The binder, a nanobody, covers a patch of strands and loops where hydrophobic side chains lie beside positively charged ones. This surface belongs to a DUF1653 domain-containing protein from Erysipelotrichaceae. Every structure and outcome here is a model's prediction, and none is an experimental measurement.

Target sequence: MDREIIAGKLYRHFKGNVYLIDGIGMDADNNAQVVLYRDVRQPNRTWVRSYDEFISEVDREKYPDVKQHYRFEEIPGVDESNIGKACLGCRKILQCLEIEESGCQYSMA

Starting nanobody: QVQLVESGGGLVRPGGSLRLSCAASGSITSIIAMGWYRQAPGKQRELVARIFSDGITQYADSVKGRFTISRDNAKNAVYLQMNSLKPEDTAVYYCNALIISGLLREYWGQGTQVTVSS

In silico complex, binder last:
Amino acid sequence: MDREIIAGKLYRHFKGNVYLIDGIGMDADNNAQVVLYRDVRQPNRTWVRSYDEFISEVDREKYPDVKQHYRFEEIPGVDESNIGKACLGCRKILQCLEIEESGCQYSMA
Amino acid sequence: QVQLVESGGGLVRPGGSLRLSCAASGSITSIIAMGWYRQAPGKQRELVARIFSDGITQYADSVKGRFTISRDNAKNAVYLQMNSLKPEDTAVYYCNALIISGLLREYWGQGTQVTVSS
Repeated sequence: MDREIIAGKLYRHFKGNVYLIDGIGMDADNNAQVVLYRDVRQPNRTWVRSYDEFISEVDREKYPDVKQHYRFEEIPGVDESNIGKACLGCRKILQCLEIEESGCQYSMA
Repeated sequence: QVQLVESGGGLVRPGGSLRLSCAASGSITSIIAMGWYRQAPGKQRELVARIFSDGITQYADSVKGRFTISRDNAKNAVYLQMNSLKPEDTAVYYCNALIISGLLREYWGQGTQVTVSS
């Protein structure tokens, strides 16, 4: 596949949900790549999906009117350094997605 | 400290039009998406329309062809033009946004009543 999924980037599912990619992993039992990601509105739950399924195209038979080509597409123009840097002050990515700016402090005060 | 300020609701006869406005103010790094949800009495809140930073739009099936979402990036504002209004469009309409202001967070407006009635 010529797509690369990038940790720290935001992706839009074709139904409209926005996800943060936490990372790429390996299934220990079958050595398949997996994508770890979270809904930005529900950051306490980490989802896991096979890499091949994550990069796949929208099923046009089932969803003929969806304009998005891939099931998950990167939302361009988002500077992942802002998301990642804010989370460096937090020990958990979930806290950065849920907590007000002050709760993910990098010791400013 | 991001706030969403809504306006434009009201009472209108069937077949009429209304335009809703919502502006985001405060310390804003990026706006990922802005749009509108609505909730009628006794029903669940549902997405009406949403526009993403790359210009991709999304509409509920029940409003396609009648409602148009647009944005003004200079004002951090989103607009919902509602044409051919029907009694079933009666609801409280809430502005909604995904915004980075240090952190990525979801924001909601106070809601504005839209009533379509004879």

Numbering runs sequentially along each chain, without an antibody numbering scheme. The target's patch includes Leu10, Val18, Val40 and Ile75, along with Arg12 and Arg41. Each variant changes the nanobody and is compared with the parent, the best design so far.

## Variant 1

Problem: Gly102 in CDR3 grazes target Asn82 and Glu101. What does serine in place of Gly102 do?

Solution: Predicted binding is about the same, and the parent stays. The serine finds no lasting partner on the target.

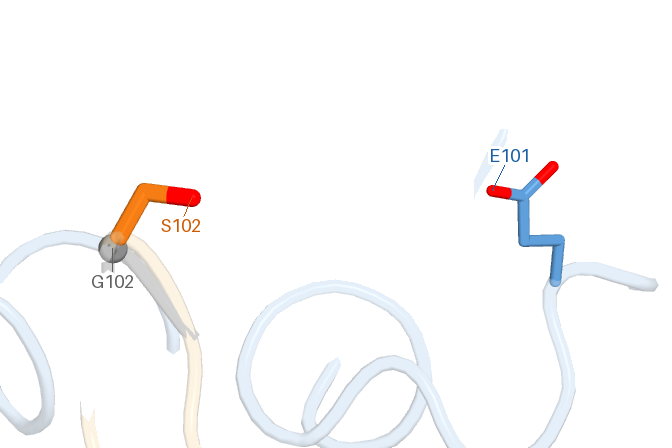
Serine in place of Gly102 near target Glu101, with the old side chain gray, the new one orange and target residues blue. Only one of the repeated predictions is pictured each time, with dashes for its possible hydrogen bonds; the text follows the consensus of the predictions, so the two can differ.

## Variant 2

Problem: Ile56 in CDR2 rests against target Arg12. How does valine in place of Ile56 fare?

Solution: It matches the parent in silico and is not kept. Valine still reaches Arg12, so the extra carbon seems dispensable.

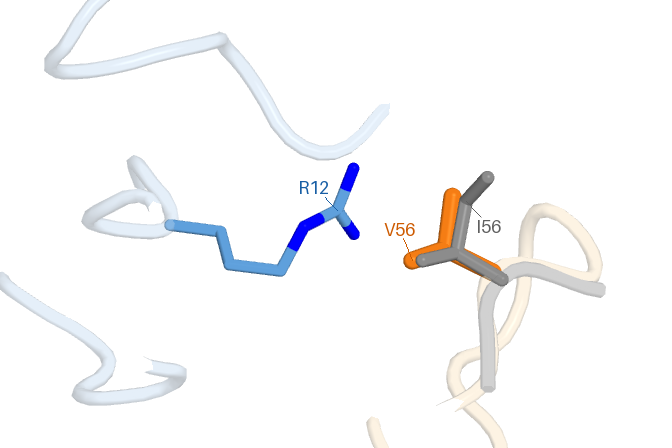
Valine in place of Ile56, with target Arg12.

## Variant 3

Problem: Leu98 in CDR3 sits against target Val18 and Val40. What follows from proline in place of Leu98?

Solution: The variant is expected to be a weaker binder and is dropped. Both contacts disappear, probably because proline's ring lacks the reach and may also distort the backbone.

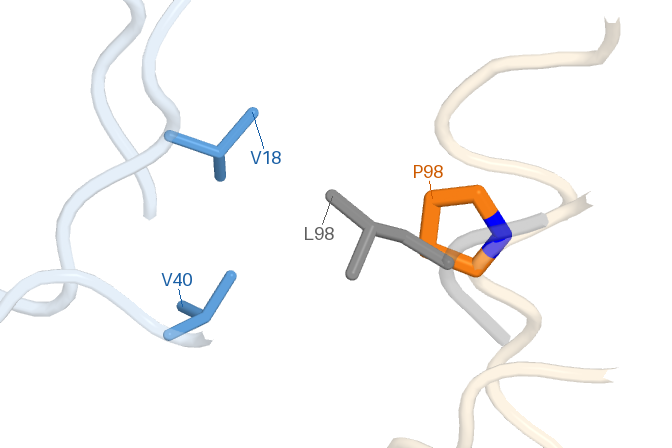
Proline in place of Leu98, with target Val18 and Val40.

## Variant 4

Problem: Glu106 in CDR3 forms a salt bridge with target Arg41. What about aspartate in place of Glu106?

Solution: Predicted binding holds level, so the parent remains. The shorter acid keeps the bridge, and binder Arg105 gains one with target Glu100, to no evident benefit.

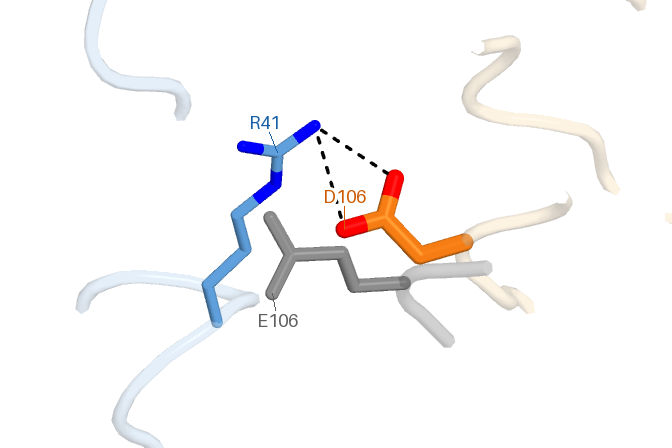
Aspartate in place of Glu106, with target Arg41.

## Variant 5

Problem: Ser53 in CDR2 brushes target Ile75 and Pro76. Does threonine in place of Ser53 matter?

Solution: The two are about even in silico, and serine stays. Threonine's added methyl leaves the contact just as faint.

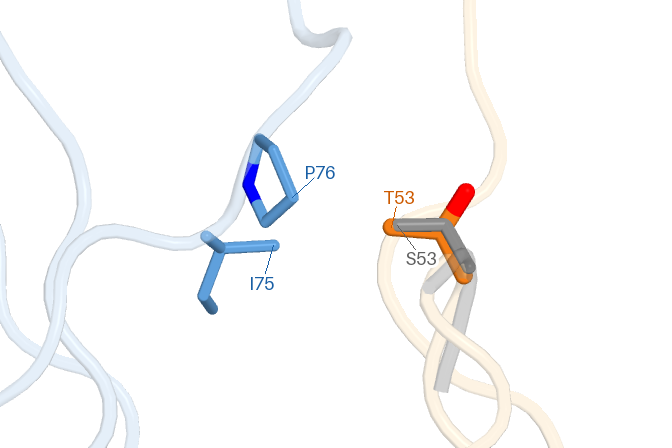
Threonine in place of Ser53, with target Ile75 and Pro76.

## Variant 6

Problem: Ala33 in CDR1 has no consistent contact with the target. What does aspartate in place of Ala33 do?

Solution: The change is predicted to stabilize the complex, and this variant becomes the parent. Asp33 forms a salt bridge with target Arg41, the likely source of the gain. Binder Tyr37 loses its hydrogen bond to that arginine, while binder Leu98 now touches it and binder Ile32 reaches target Val18.

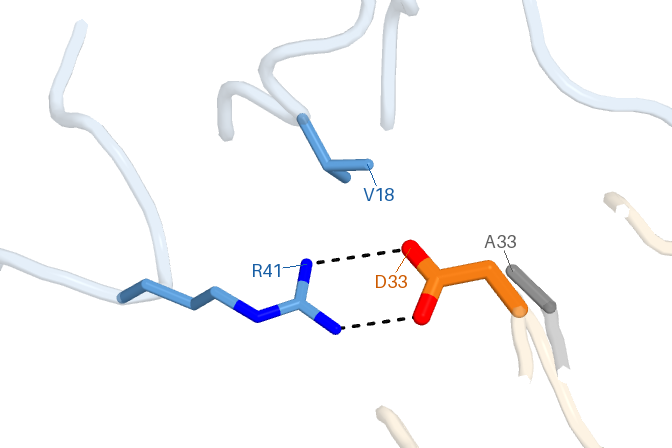
Aspartate in place of Ala33, with target Val18 and Arg41.

## Variant 7

Problem: Ile32 in CDR1 contacts target Leu10, Val18 and Val78, while Phe52 in CDR2 contacts target Arg12, Gly16 and Val18. What happens with threonine in place of Ile32 and histidine in place of Phe52?

Solution: Together they leave predicted binding much as it was, and neither is kept. The pose shifts: Thr32 meets target Ile75, and His52 keeps Arg12 and hydrogen-bonds to the Gly16 backbone. New contacts may offset lost hydrophobic ones, but the two changes cannot be judged separately.

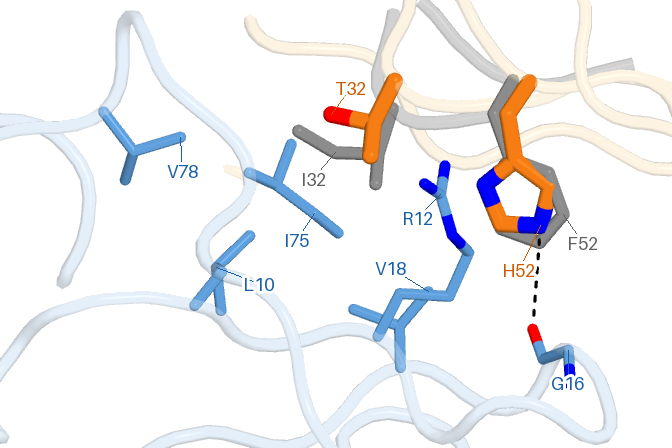
Threonine in place of Ile32 and histidine in place of Phe52, with target Leu10, Arg12, Gly16, Val18, Ile75 and Val78.

## Variant 8

Problem: In this parent, Gly102 has no regular target partner. How does alanine in place of Gly102 fare?

Solution: It performs like the parent in silico and is set aside. Alanine finds no partner either, though binder Ser53 gains a hydrogen bond to the backbone of target Pro76.

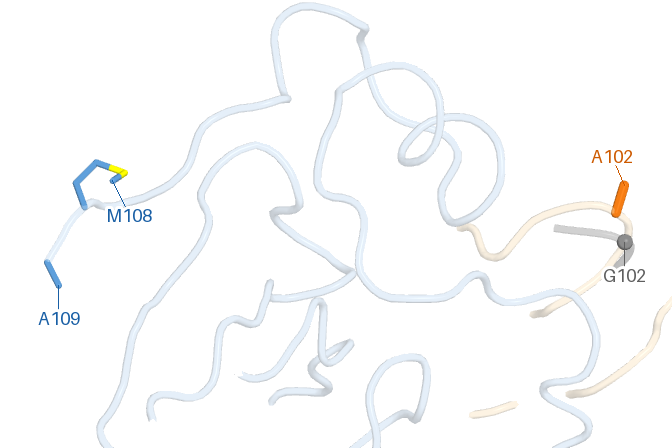
Alanine in place of Gly102, with target Met108 and Ala109.

## Variant 9

Problem: Leu103 in CDR3 currently makes no persistent target contact. What comes of isoleucine in place of Leu103?

Solution: No real difference in binding is predicted, and leucine stays. Isoleucine only skims target Cys96, probably too lightly to count.

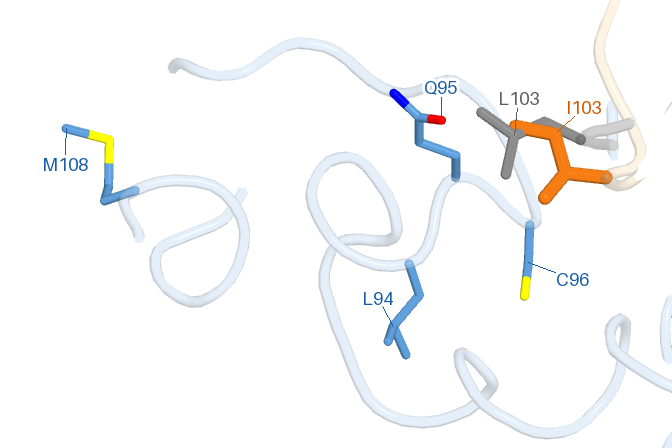
Isoleucine in place of Leu103, with target Leu94, Gln95, Cys96 and Met108.

## Variant 10

Problem: Leu104 in CDR3 lies against target Leu10 and Val40. What does isoleucine in place of Leu104 do?

Solution: The variant is expected to bind about as well and is not adopted. Isoleucine keeps those contacts and adds target Ile83 and Leu97, while binder Thr29 and Ser30 reach target Asp79. The contacts do not explain why no gain follows.

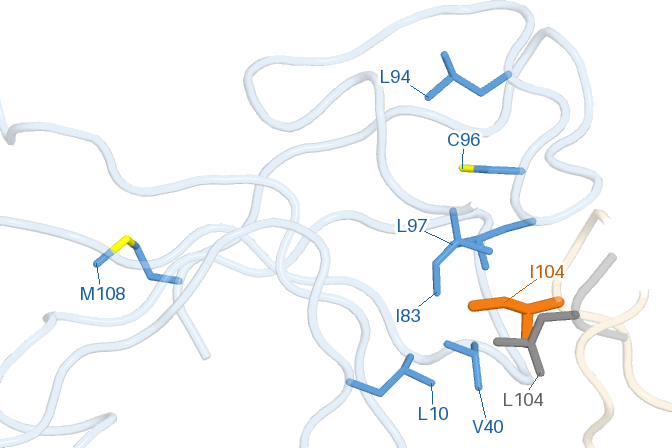
Isoleucine in place of Leu104, with target Leu10, Val40, Ile83 and Leu97.

## Variant 11

Problem: Gln58 in CDR2 hydrogen-bonds to the backbone of target Lys15. What follows from leucine in place of Gln58?

Solution: This variant outperforms the parent in silico and replaces it. Leucine gives up the hydrogen bond and settles against target Gly16. Glycine leaves its backbone exposed, and covering it may be worth more than a polar bond that competes with water.

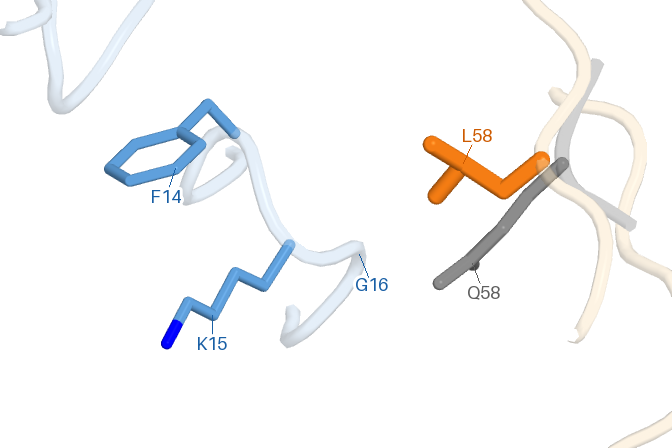
Leucine in place of Gln58, with target Phe14, Lys15 and Gly16.

## Variant 12

Problem: Leu98 now touches target Val18, Val40 and Arg41. How does isoleucine in place of Leu98 compare?

Solution: Predicted stability is similar, so leucine remains. Unlike proline, isoleucine preserves the contacts, suggesting that either large aliphatic shape fits.

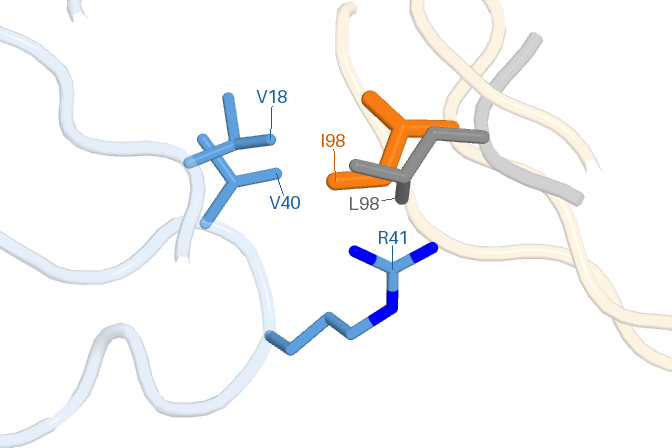
Isoleucine in place of Leu98, with target Val18, Val40 and Arg41.

## Variant 13

Problem: Gly102 lightly touches target Asn82 in the present parent. What does alanine in place of Gly102 do here?

Solution: The computed outcome is a tie, and glycine stays. Alanine touches Asn82 just as lightly, and new contacts from binder Thr29 and Ser30 to target Asp79 bring no apparent advantage.

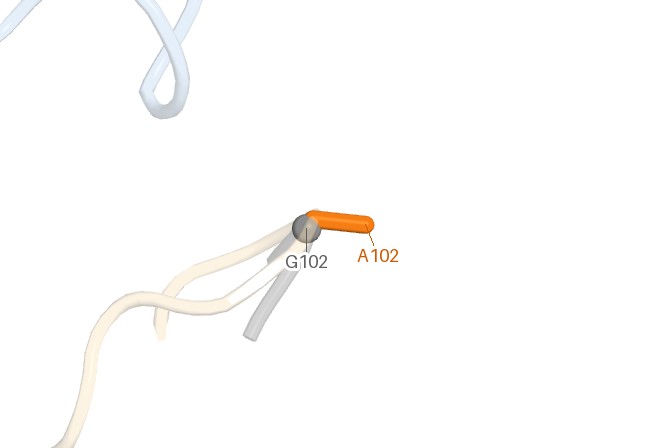
Alanine in place of Gly102, with no target residue near enough to draw.

## Variant 14

Problem: Arg50 in CDR2 hydrogen-bonds to the backbone of target Gly16 and lies near the like-charged target Arg41. What about glutamine in place of Arg50?

Solution: Binding is predicted to be roughly unaffected, and the parent stands. Glutamine keeps the bond and removes the charge, but binder Leu58 loses Gly16 and binder Ile32 loses target Ile75. These effects may cancel.

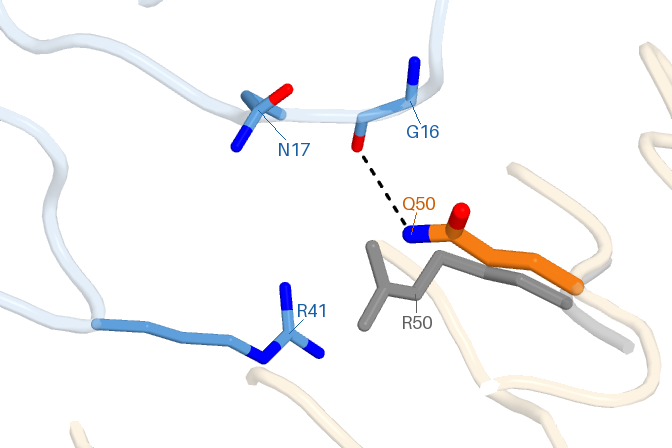
Glutamine in place of Arg50, with target Gly16, Asn17 and Arg41.

## Variant 15

Problem: Leu104 now contacts target Leu10, Val40 and Leu97. How does isoleucine in place of Leu104 fare in this parent?

Solution: It runs level in silico and is not kept. Isoleucine trades Leu97 for target Ile83, and binder Ile32 loses target Ile75. Either isomer seems to suit this hydrophobic spot.

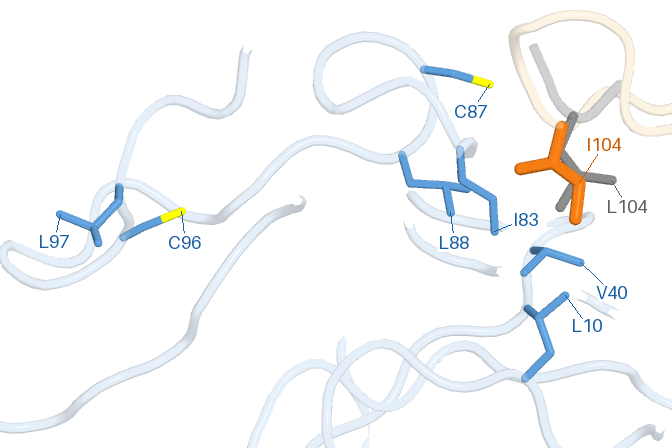
Isoleucine in place of Leu104, with target Leu10, Val40, Ile83 and Leu97.

## Variant 16

Problem: Ser30 in CDR1 has no stable target contact, and Ile100 in CDR3 leans on target Ile83. What happens with isoleucine in place of Ser30 and valine in place of Ile100?

Solution: The pair is predicted to improve binding, and both changes pass into the new parent. Ile30 meets target Gly77. Val100 and binder Leu103 lie against target Asn82, whose backbone now hydrogen-bonds with that of binder Leu104, and binder Leu58 adds target Lys15. Added cover and a better-seated CDR3 could both help, but neither change can be credited alone.

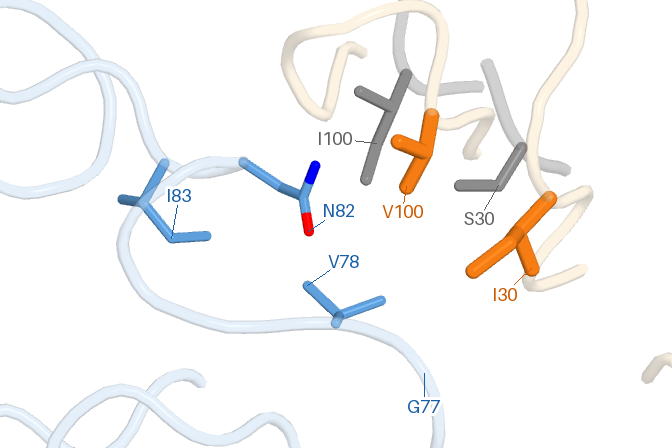
Isoleucine in place of Ser30 and valine in place of Ile100, with target Gly77, Val78, Asn82 and Ile83.

## Variant 17

Problem: Arg50 still bonds to the backbone of target Gly16, close to target Arg41. What does aspartate in place of Arg50 do?

Solution: Expected binding hardly moves, and arginine stays. Aspartate forms no lasting target contact, even with Arg41. Taken with the glutamine result, this suggests that charge here matters little.

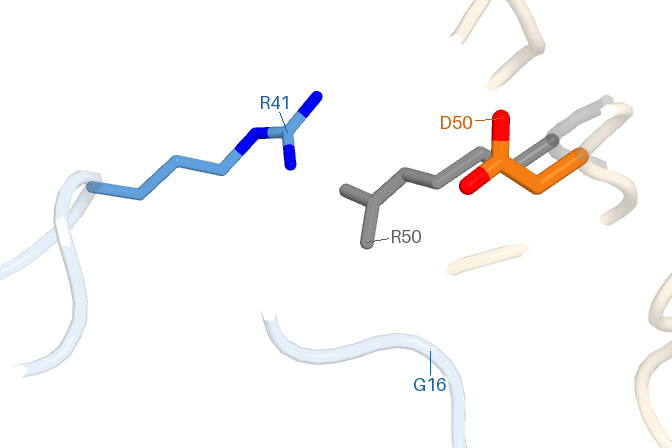
Aspartate in place of Arg50, with target Gly16 and Arg41.

## Variant 18

Problem: Leu104 touches target Leu10 and shares a backbone hydrogen bond with target Asn82. What comes of serine in place of Leu104?

Solution: The change is predicted to destabilize the complex and is discarded. Serine hydrogen-bonds to target Glu80 instead, binder Val100 and Gly102 lose Asn82, and binder Ile32 loses Leu10. A large hydrophobic side chain, whether leucine or isoleucine, probably holds this loop in position.

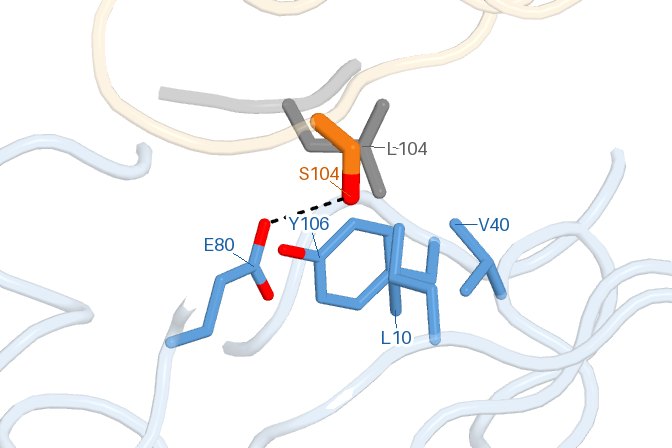
Serine in place of Leu104, with the old binder overlaid on the new pose and target Leu10, Val40, Glu80 and Tyr106 drawn.

## What the target wants

The best design is variant 16, which carries Ile30, Asp33, Leu58 and Val100. It far outperforms the starting nanobody in silico, though its modelled interface is only moderately certain.

Final nanobody: QVQLVESGGGLVRPGGSLRLSCAASGSITIIIDMGWYRQAPGKQRELVARIFSDGITLYADSVKGRFTISRDNAKNAVYLQMNSLKPEDTAVYYCNALIVSGLLREYWGQGTQVTVSS

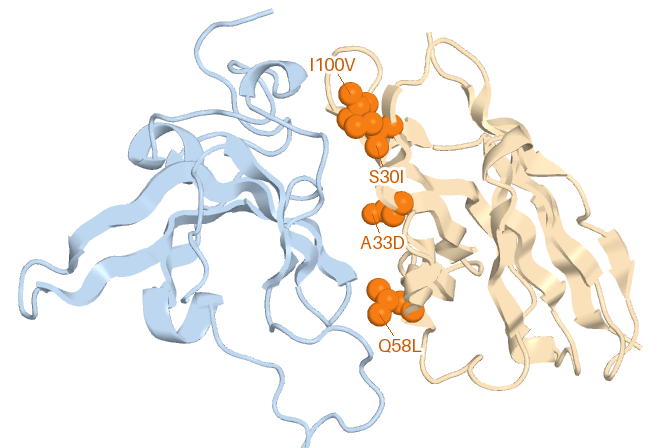
The final complex, with the target pale blue, the binder pale orange and the side chains that differ from the start as orange spheres.

The predictions favor acids around target Arg41: aspartate at binder position 33 and either acid at 106. Binder Asn96 also hydrogen-bonds to that arginine, and binder Asp54 pairs with target Arg12, though neither is varied here.

They also favor leucine or isoleucine at binder position 98, over target Val18 and Val40, and at 104, over target Leu10. Leucine at binder position 58 suits target Lys15 and Gly16, while binder Ile30 and Val100 are supported only as a pair.

Binder positions 50, 53, 56, 102 and 103 tolerate the changes tried without predicted gain. The choices to avoid are proline at 98 and serine at 104, both of which give up contact with the target's hydrophobic patch.